Nanobody replacements at the surface of a DUF3168 domain-containing protein

The target, a DUF3168 domain-containing protein: MSEEIKTALEEIQEDIKTFAEENNYYLISWDTEPDLIPKFPALAFFFEASLNEGAGLSEVYEFTVDTTLIIYHLKPISEFSYPIADISLAVEYFSQREYDVSLRLEDTTAGTSLLTRAEISLRKSVFVNKE

The starting binder, a 125-residue nanobody: EVQLVESGGGLVEAGGSLRLSCVASGLTFRILAMAWFRQVPGQEREFVSHIFVLSDSTYYADSVKGRFTISRDNAKNAMYLQMNELKPDDTAVYYCAAAEVYYTKGRSPSQYDFWGQGTQVTVSS

In silico complex, binder last:
Amino acid sequence: MSEEIKTALEEIQEDIKTFAEENNYYLISWDTEPDLIPKFPALAFFFEASLNEGAGLSEVYEFTVDTTLIIYHLKPISEFSYPIADISLAVEYFSQREYDVSLRLEDTTAGTSLLTRAEISLRKSVFVNKE
Amino acid sequence: EVQLVESGGGLVEAGGSLRLSCVASGLTFRILAMAWFRQVPGQEREFVSHIFVLSDSTYYADSVKGRFTISRDNAKNAMYLQMNELKPDDTAVYYCAAAEVYYTKGRSPSQYDFWGQGTQVTVSS
């Protein structure tokens, strides 16, 4: 793994951990079953990196690092805006840090509890010089 | 399933204004993004503006920034495009679009799941 990609992954992890700490998210493994989540709200993440074909110049490789955040909130009763503010804050936080951001929301369950599951994708390009 | 219906198109003189409306119906609770695109015959659909349903954050194509304003009325499931200082180059069919996934750079038609029928806007000299 190139030093540039390693540095990018470390930076992304730091941004995520800072966001989680500042907003009181309990960090969990990405493969944690919802029934086993010990605290809410909770946050998990994982990475993928891929090479972009067709960069044109032989001296530069372009990689895309895709990071998936999974955020769980206990589903509020019938209130429409909660946890909408928290999810919107996450989107804005990462958008301001030069990530291309996408958001998907769905409902899920953990036992008898209803959960909001937000899936946030962060995309960042990393350029690697061949030397 | 989501249906989108545009209205408010028409003929207007250069420098004039129009307001487009898009009313959404059906299973709209999953929609996170709404957008306006426009198309001139023989060309691909061009991004005009989008709005993030959760925060009402807006984004505009450079060609319309400062002249067009996107807005939304959640209670009516409606989105609007206020078009001011219209130019002949703004002549196109305008489409309302919606998606269950919000992209901060949601400028590609392929990023939208539901589309209206379009409304014609014609700007004359």
């Amino acid at each position: 793994m190139s030093e540039e990609i390693k540095t990018a992954l470390e930076e992304i992890q730091e941004d995520i951990k800072t966001f989680a700490e500042e907003n009181n998210y309990y960090l969990i493994s990405w493969d944690t079953e919802p029934d086993l989540i010990p605290k809410f709200p909770a946050l998990a993440f994982f990475f993928e990196a891929s090479l972009n074909e067709g960069a044109g110049l032989s001296e530069v490789y372009e990689f895309t690092v895709d990071t998936t955040l999974i955020i769980y909130h206990l589903k509020p009763i019938s209130e429409f805006s909660y946890p909408i503010a928290d999810i919107s804050l996450a989107v804005e936080y990462f958008s301001q840090r030069e990530y291309d951001v996408s958001l998907r929301l769905e409902d899920t369950t953990a036992g008898t509890s209803l959960l909001t599951r937000a899936e946030i994708s962060l995309r960042k390009s990393v350029f690697v010089n061949k030397e | 399933e989501v249906q989108l219906v545009e209205s408010g198109g028409g003929l207007v003189e250069a420098g004039g204004s129009l307001r487009l409306s898009c009313v959404a119906s059906g299973l709209t609770f999953r929609i996170l993004a709404m957008a306006w695109f426009r198309q001139v015959p023989g060309q691909e659909r061009e991004f005009v503006s989008h709005i993030f349903v959760l925060s009402d954050s807006t984004y505009y194509a450079d060609s319309v920034k400062g002249r067009f304003t996107i807005s939304r009325d959640n209670a009516k499931n409606a989105m609007y495009l206020q078009m001011n200082e219209l130019k002949p180059d703004d002549t196109a069919v305008y489409y309302c679009a919606a998606a269950e996934v919000y992209y901060t750079k949601g400028r590609s038609p392929s990023q939208y799941d539901f589309w209206g029928q379009g409304t014609q806007v014609t700007v004359s000299s």

The site spans a target helix carrying I84, I87, S88, V91, E92 and S95, a strand running from D100 to L105, and nearby loops. All three of the nanobody's binding loops, CDR1, CDR2 and CDR3, reach this surface. Numbering is sequential along each chain and follows no antibody scheme.

The structures and binding effects here are all computed predictions, not experimental findings. Each round makes one replacement in the best design so far, called the incumbent.

Round 1. Problem: The binder's L32, in CDR1, rests against target L103 and L105. Should L to S at position 32 be considered a downgrade? Solution: Yes, a large predicted downgrade. The variant has no reliable bound arrangement, so its contacts are unknown. Serine is probably too small and polar to cover the target's leucines.

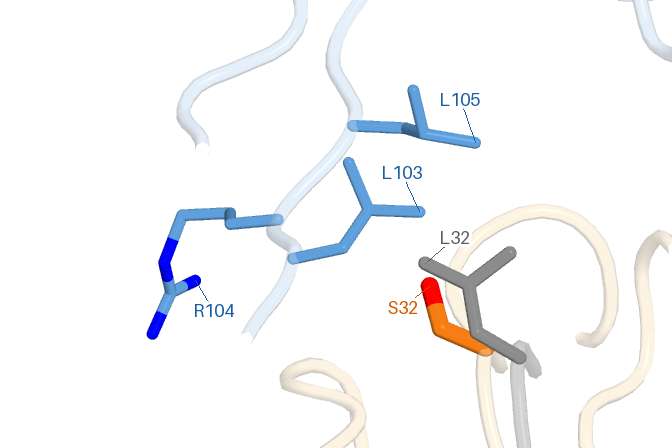
L to S at position 32, with the old side chain gray, the new one orange, and target L103, R104 and L105 blue. Here and below, any dashes link polar atoms that lie close in one sampled model; the text goes by what most predictions agree on, which may be fewer bonds.

Round 2. Problem: In CDR2, L54 lies against I84 and I87 of the target helix. How is binding affected by L to F at position 54? Solution: Negatively, according to the prediction. The ring touches target I84 and L105 but gives up I87, and binder F52 loses contact with target V91. Although still hydrophobic, phenylalanine seems to fit this space less well.

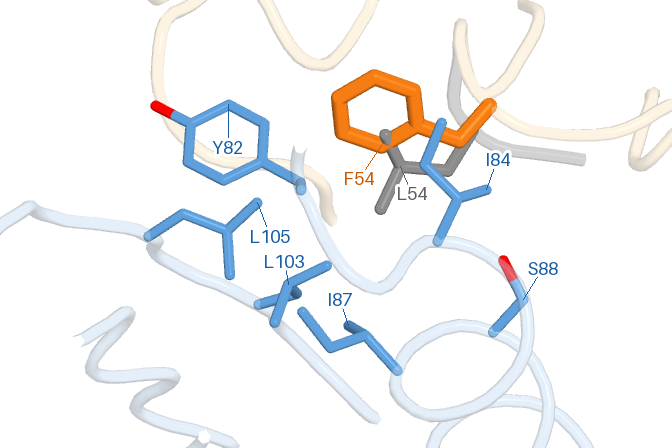
L to F at position 54, with target residues including I84, I87 and L105.

Round 3. Problem: In CDR3, Y103 leans on target S102. Is Y to G at position 103 expected to enhance or reduce affinity? Solution: It is expected to reduce it sharply. The variant cannot be placed with confidence. Glycine removes the side chain and frees the backbone, either of which could unsettle the loop.

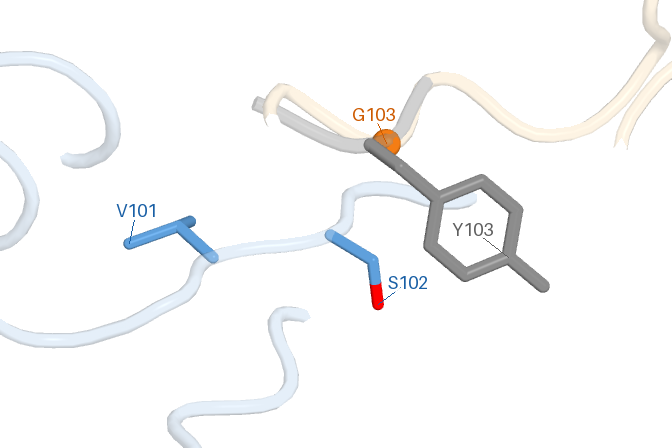
Y to G at position 103, laid onto the earlier design's pose, with target V101 and S102.

Round 4. Problem: The binder's S55, in CDR2, only grazes target S88. Does S to I at position 55 make it bind better? Solution: No, predicted binding is far worse. No dependable complex emerges to show why, but a branched, nonpolar side chain may be hard to accommodate beside this part of the helix.

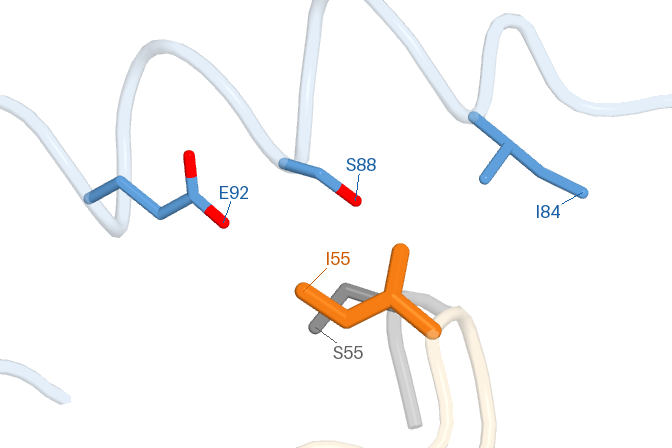
S to I at position 55, with target I84, S88 and E92.

Round 5. Problem: In CDR3, Y102 covers target V91 and makes a backbone-to-backbone hydrogen bond with target L103. Is the variant with Y to E at position 102 a worse binder than the incumbent? Solution: Yes, it is predicted to be much worse. Its position on the target is uncertain. Trading an aromatic ring for a charge likely leaves the hydrophobic valine without a suitable partner.

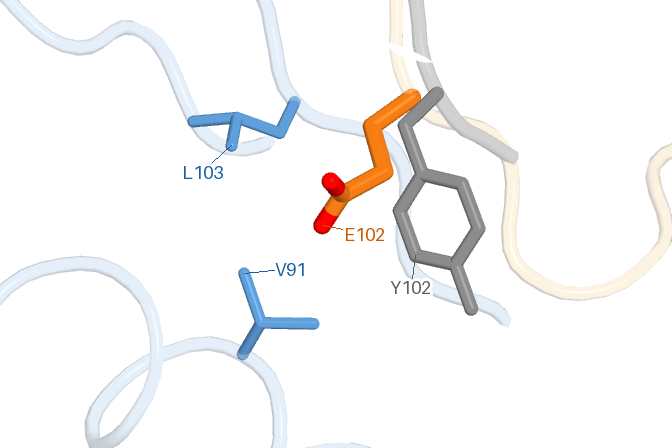
Y to E at position 102, laid onto the earlier design's pose, with target V91 and L103.

Round 6. Problem: The incumbent is still the starting design, with Y103 against target S102. Should Y to H at position 103 count as a downgrade? Solution: No, it is a predicted upgrade and becomes the incumbent. Histidine meets the same serine, so the contacts do not explain the gain. A smaller polar ring may suit this spot while supplying the support that glycine lacks.

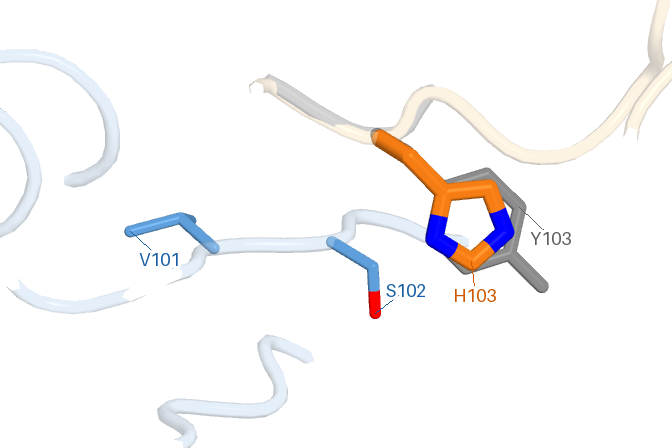
Y to H at position 103, with target V101 and S102.

Round 7. Problem: In CDR1, F29 just brushes target Y82. What does F to R at position 29 do to binding? Solution: Predicted binding improves, and R29 is carried forward. Arginine also makes only glancing contact with Y82, leaving the cause unclear. Perhaps a charged group is more comfortable than a hydrophobic ring at the rim of the interface.

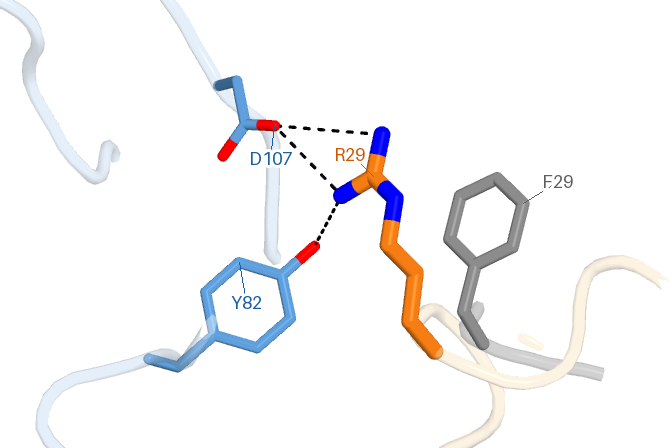
F to R at position 29, with target Y82 and D107.

Round 8. Problem: Binder Y102 still sits on target V91, its backbone bonded to target L103. Should we expect Y to K at position 102 to raise or lower affinity? Solution: Expect a steep fall. No convincing bound structure is found. With both charges faring poorly, the likely trouble is losing the ring, whatever the sign of the charge.

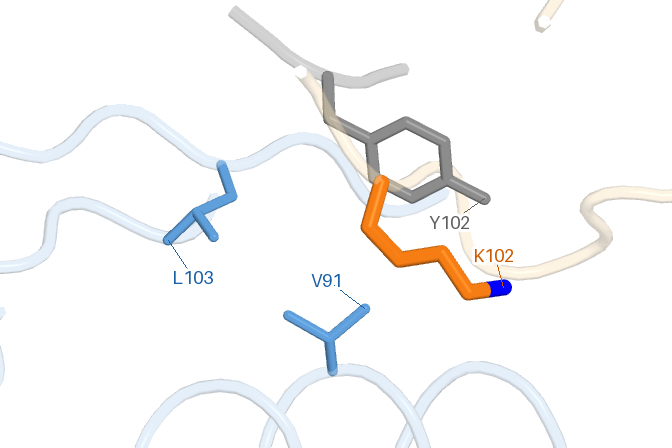
Y to K at position 102, with target V91 and L103.

Round 9. Problem: In CDR2, S57 scarcely reaches target E92. Does S to F at position 57 improve binding? Solution: No, computed binding weakens. The ring presses against target V91 and E92, so added contact alone does not account for the result. One possible cost is screening the charged glutamate from water without offering it a hydrogen bond.

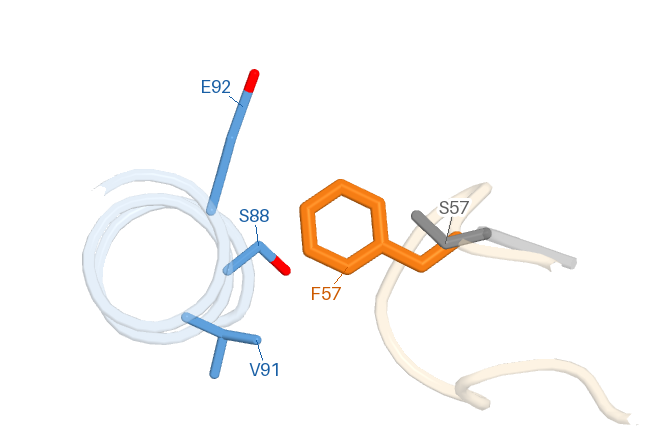
S to F at position 57, with target S88, V91 and E92.

Round 10. Problem: In CDR3, K105 lies along target D100 and forms a salt bridge with it. Does K to R at position 105 give a worse binder than the incumbent? Solution: No, the two are predicted to be about equivalent, and lysine stays. Arginine keeps both the packing and the salt bridge, suggesting that either positive side chain serves.

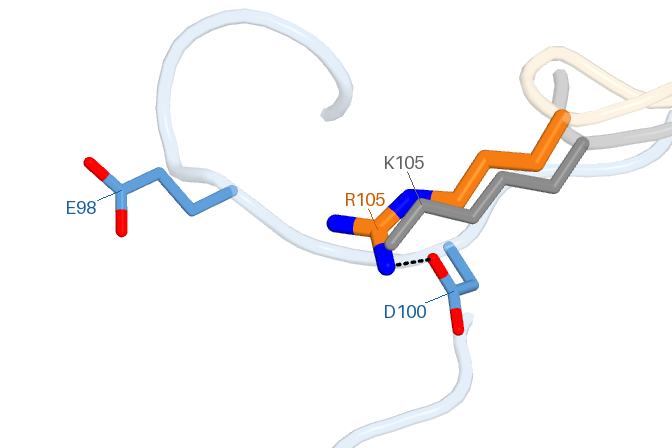
K to R at position 105, with target E98 and D100.

Round 11. Problem: In CDR3, T104 touches target V101 and hydrogen-bonds to its backbone through both side chain and main chain. Is T to N at position 104 a downgrade? Solution: No, it is a large predicted upgrade and joins the incumbent. Asparagine keeps the V101 interactions, adds hydrogen bonds to target S95 and the Y99 backbone, and rests against D100. In CDR2, S55 and S57 also gain hydrogen bonds to target E92. The longer amide, both a donor and an acceptor, probably reaches partners that threonine cannot and may help seat the whole binder.

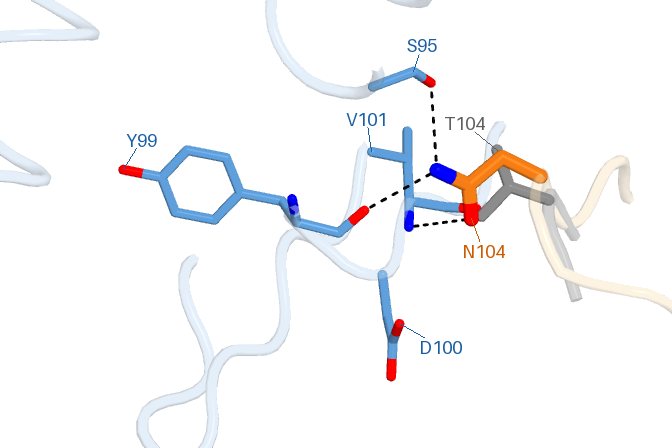
T to N at position 104, with target S95, Y99, D100 and V101.

Round 12. Problem: Binder Y102 combines contact with target V91 and a backbone bond to target L103. How does binding respond to Y to S at position 102? Solution: Very negatively, in the prediction. The backbone bond survives, but the V91 contact disappears, as does the bond from binder S57 to target E92. Backbone pairing apparently cannot make up for the missing ring.

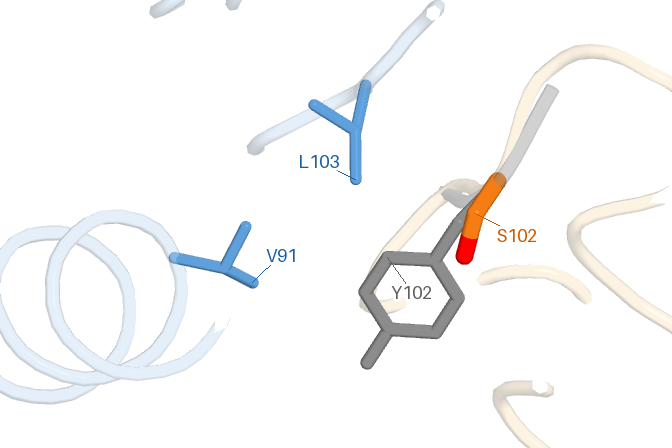
Y to S at position 102, with target V91 and L103.

Round 13. Problem: Binder S57 now hydrogen-bonds to target E92. Is S to T at position 57 expected to strengthen or weaken binding? Solution: It is expected to do neither, so serine remains. Threonine preserves the bond and adds packing against E92. The shared hydroxyl seems to matter more than the extra methyl group.

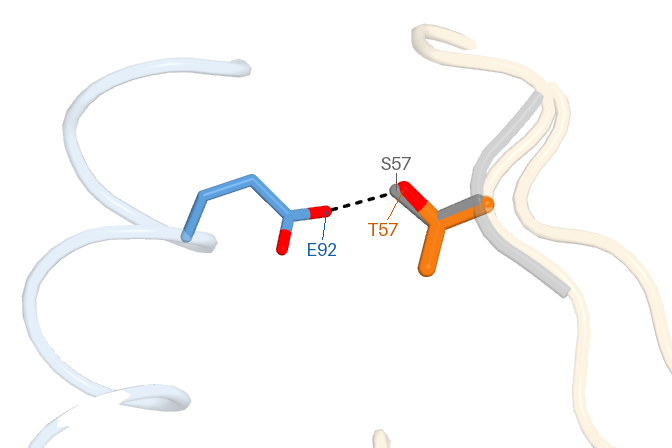
S to T at position 57, with target E92.

Round 14. Problem: Binder K105, now next to N104, retains its packing and salt bridge with target D100. Does K to R at position 105 improve binding in this setting? Solution: No, modelled binding stays about the same, and lysine is kept. Arginine holds the salt bridge and trades packing against D100 for a hydrogen bond to the target's E98 backbone. Charge again looks like the useful feature.

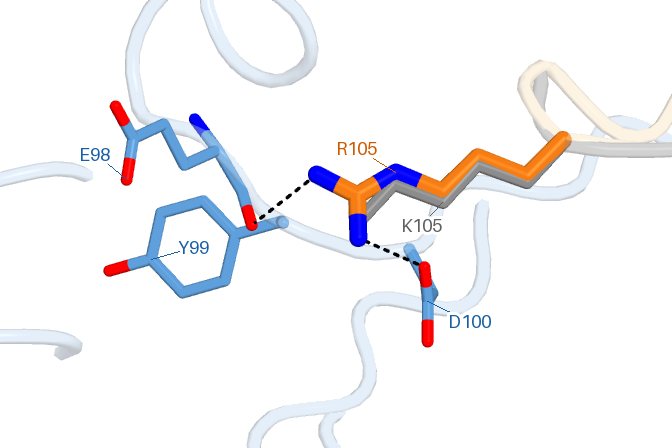
K to R at position 105, with target E98, Y99 and D100.

Round 15. Problem: Binder N104 bonds to target S95 and the Y99 and V101 backbones, while touching D100 and V101. Is the variant with N to W at position 104 worse than the incumbent? Solution: Yes, its predicted binding is far worse. Tryptophan lies against S95 and V101 and keeps the main-chain bond, but the side-chain hydrogen bonds vanish, along with the salt bridge from binder K105 to target D100. Bulk appears to be a poor substitute for this polar network.

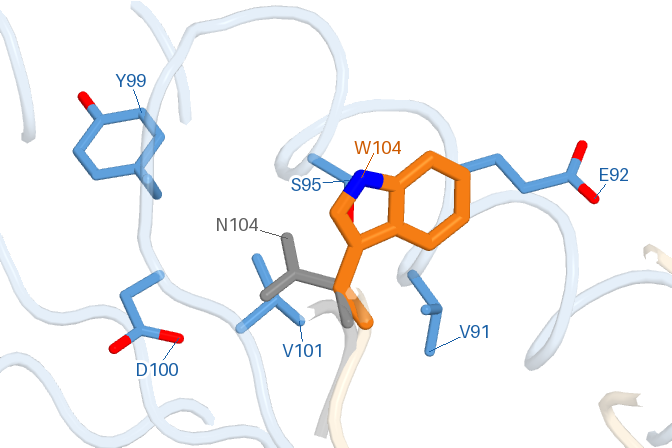
N to W at position 104, with target residues including S95, Y99, D100 and V101.

Round 16. Problem: Binder S57 donates a hydrogen bond to target E92. Should S to N at position 57 be considered a downgrade? Solution: No, it is predicted to be essentially a lateral move, and the incumbent stands. Asparagine bonds to E92, although binder S55 no longer does. This position seems to accept several small polar side chains.

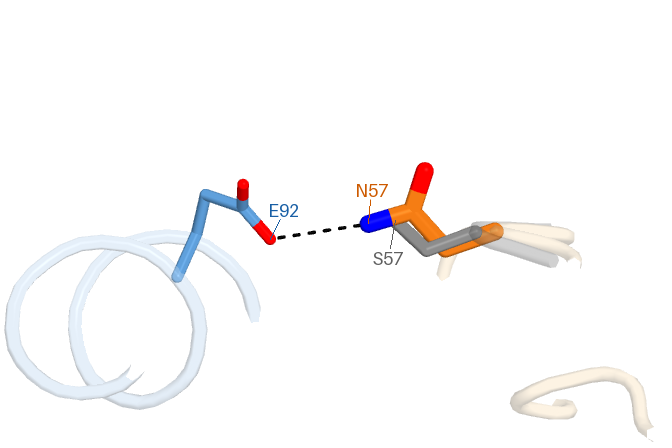
S to N at position 57, with target E92.

The best design carries F to R at position 29, Y to H at position 103 and T to N at position 104. It is predicted to bind far better than the start, with a confidently modelled interface.

Its sequence: EVQLVESGGGLVEAGGSLRLSCVASGLTRRILAMAWFRQVPGQEREFVSHIFVLSDSTYYADSVKGRFTISRDNAKNAMYLQMNELKPDDTAVYYCAAAEVYHNKGRSPSQYDFWGQGTQVTVSS

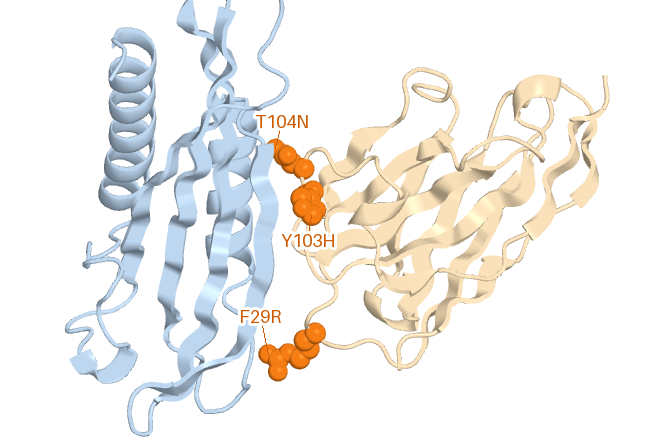
The whole final complex, with the target pale blue, the binder pale orange and side chains that differ from the start as orange spheres.

What does this target want from a binder? The predictions favor a CDR3 that pairs its backbone with target V101 and L103. Along that loop, they prefer tyrosine at 102 to cover target V91, histidine at 103 against target S102, and lysine or arginine at 105 to meet target D100. The largest predicted gain comes from asparagine at 104, whose amide reaches target S95 and the nearby backbone.

In the other loops, the favored design keeps leucines at 32 and 54 on the target's hydrophobic patches, alongside F52, which is never varied. Small polar residues suit 55 and 57, facing target E92. Arginine is preferred over phenylalanine at 29. In the final complex it rests on target Y82 and bonds to the F80 backbone, despite the like charge of target K75 nearby, though these closer contacts are not seen when it is first introduced.

The predictions argue against stripping down the side chains at binder positions 32, 102 and 103, putting a charge at 102, or placing larger hydrophobic groups at 54, 55, 57 and 104. They favor preserving the hydrophobic fit and adding hydrogen bonds where the target offers polar partners.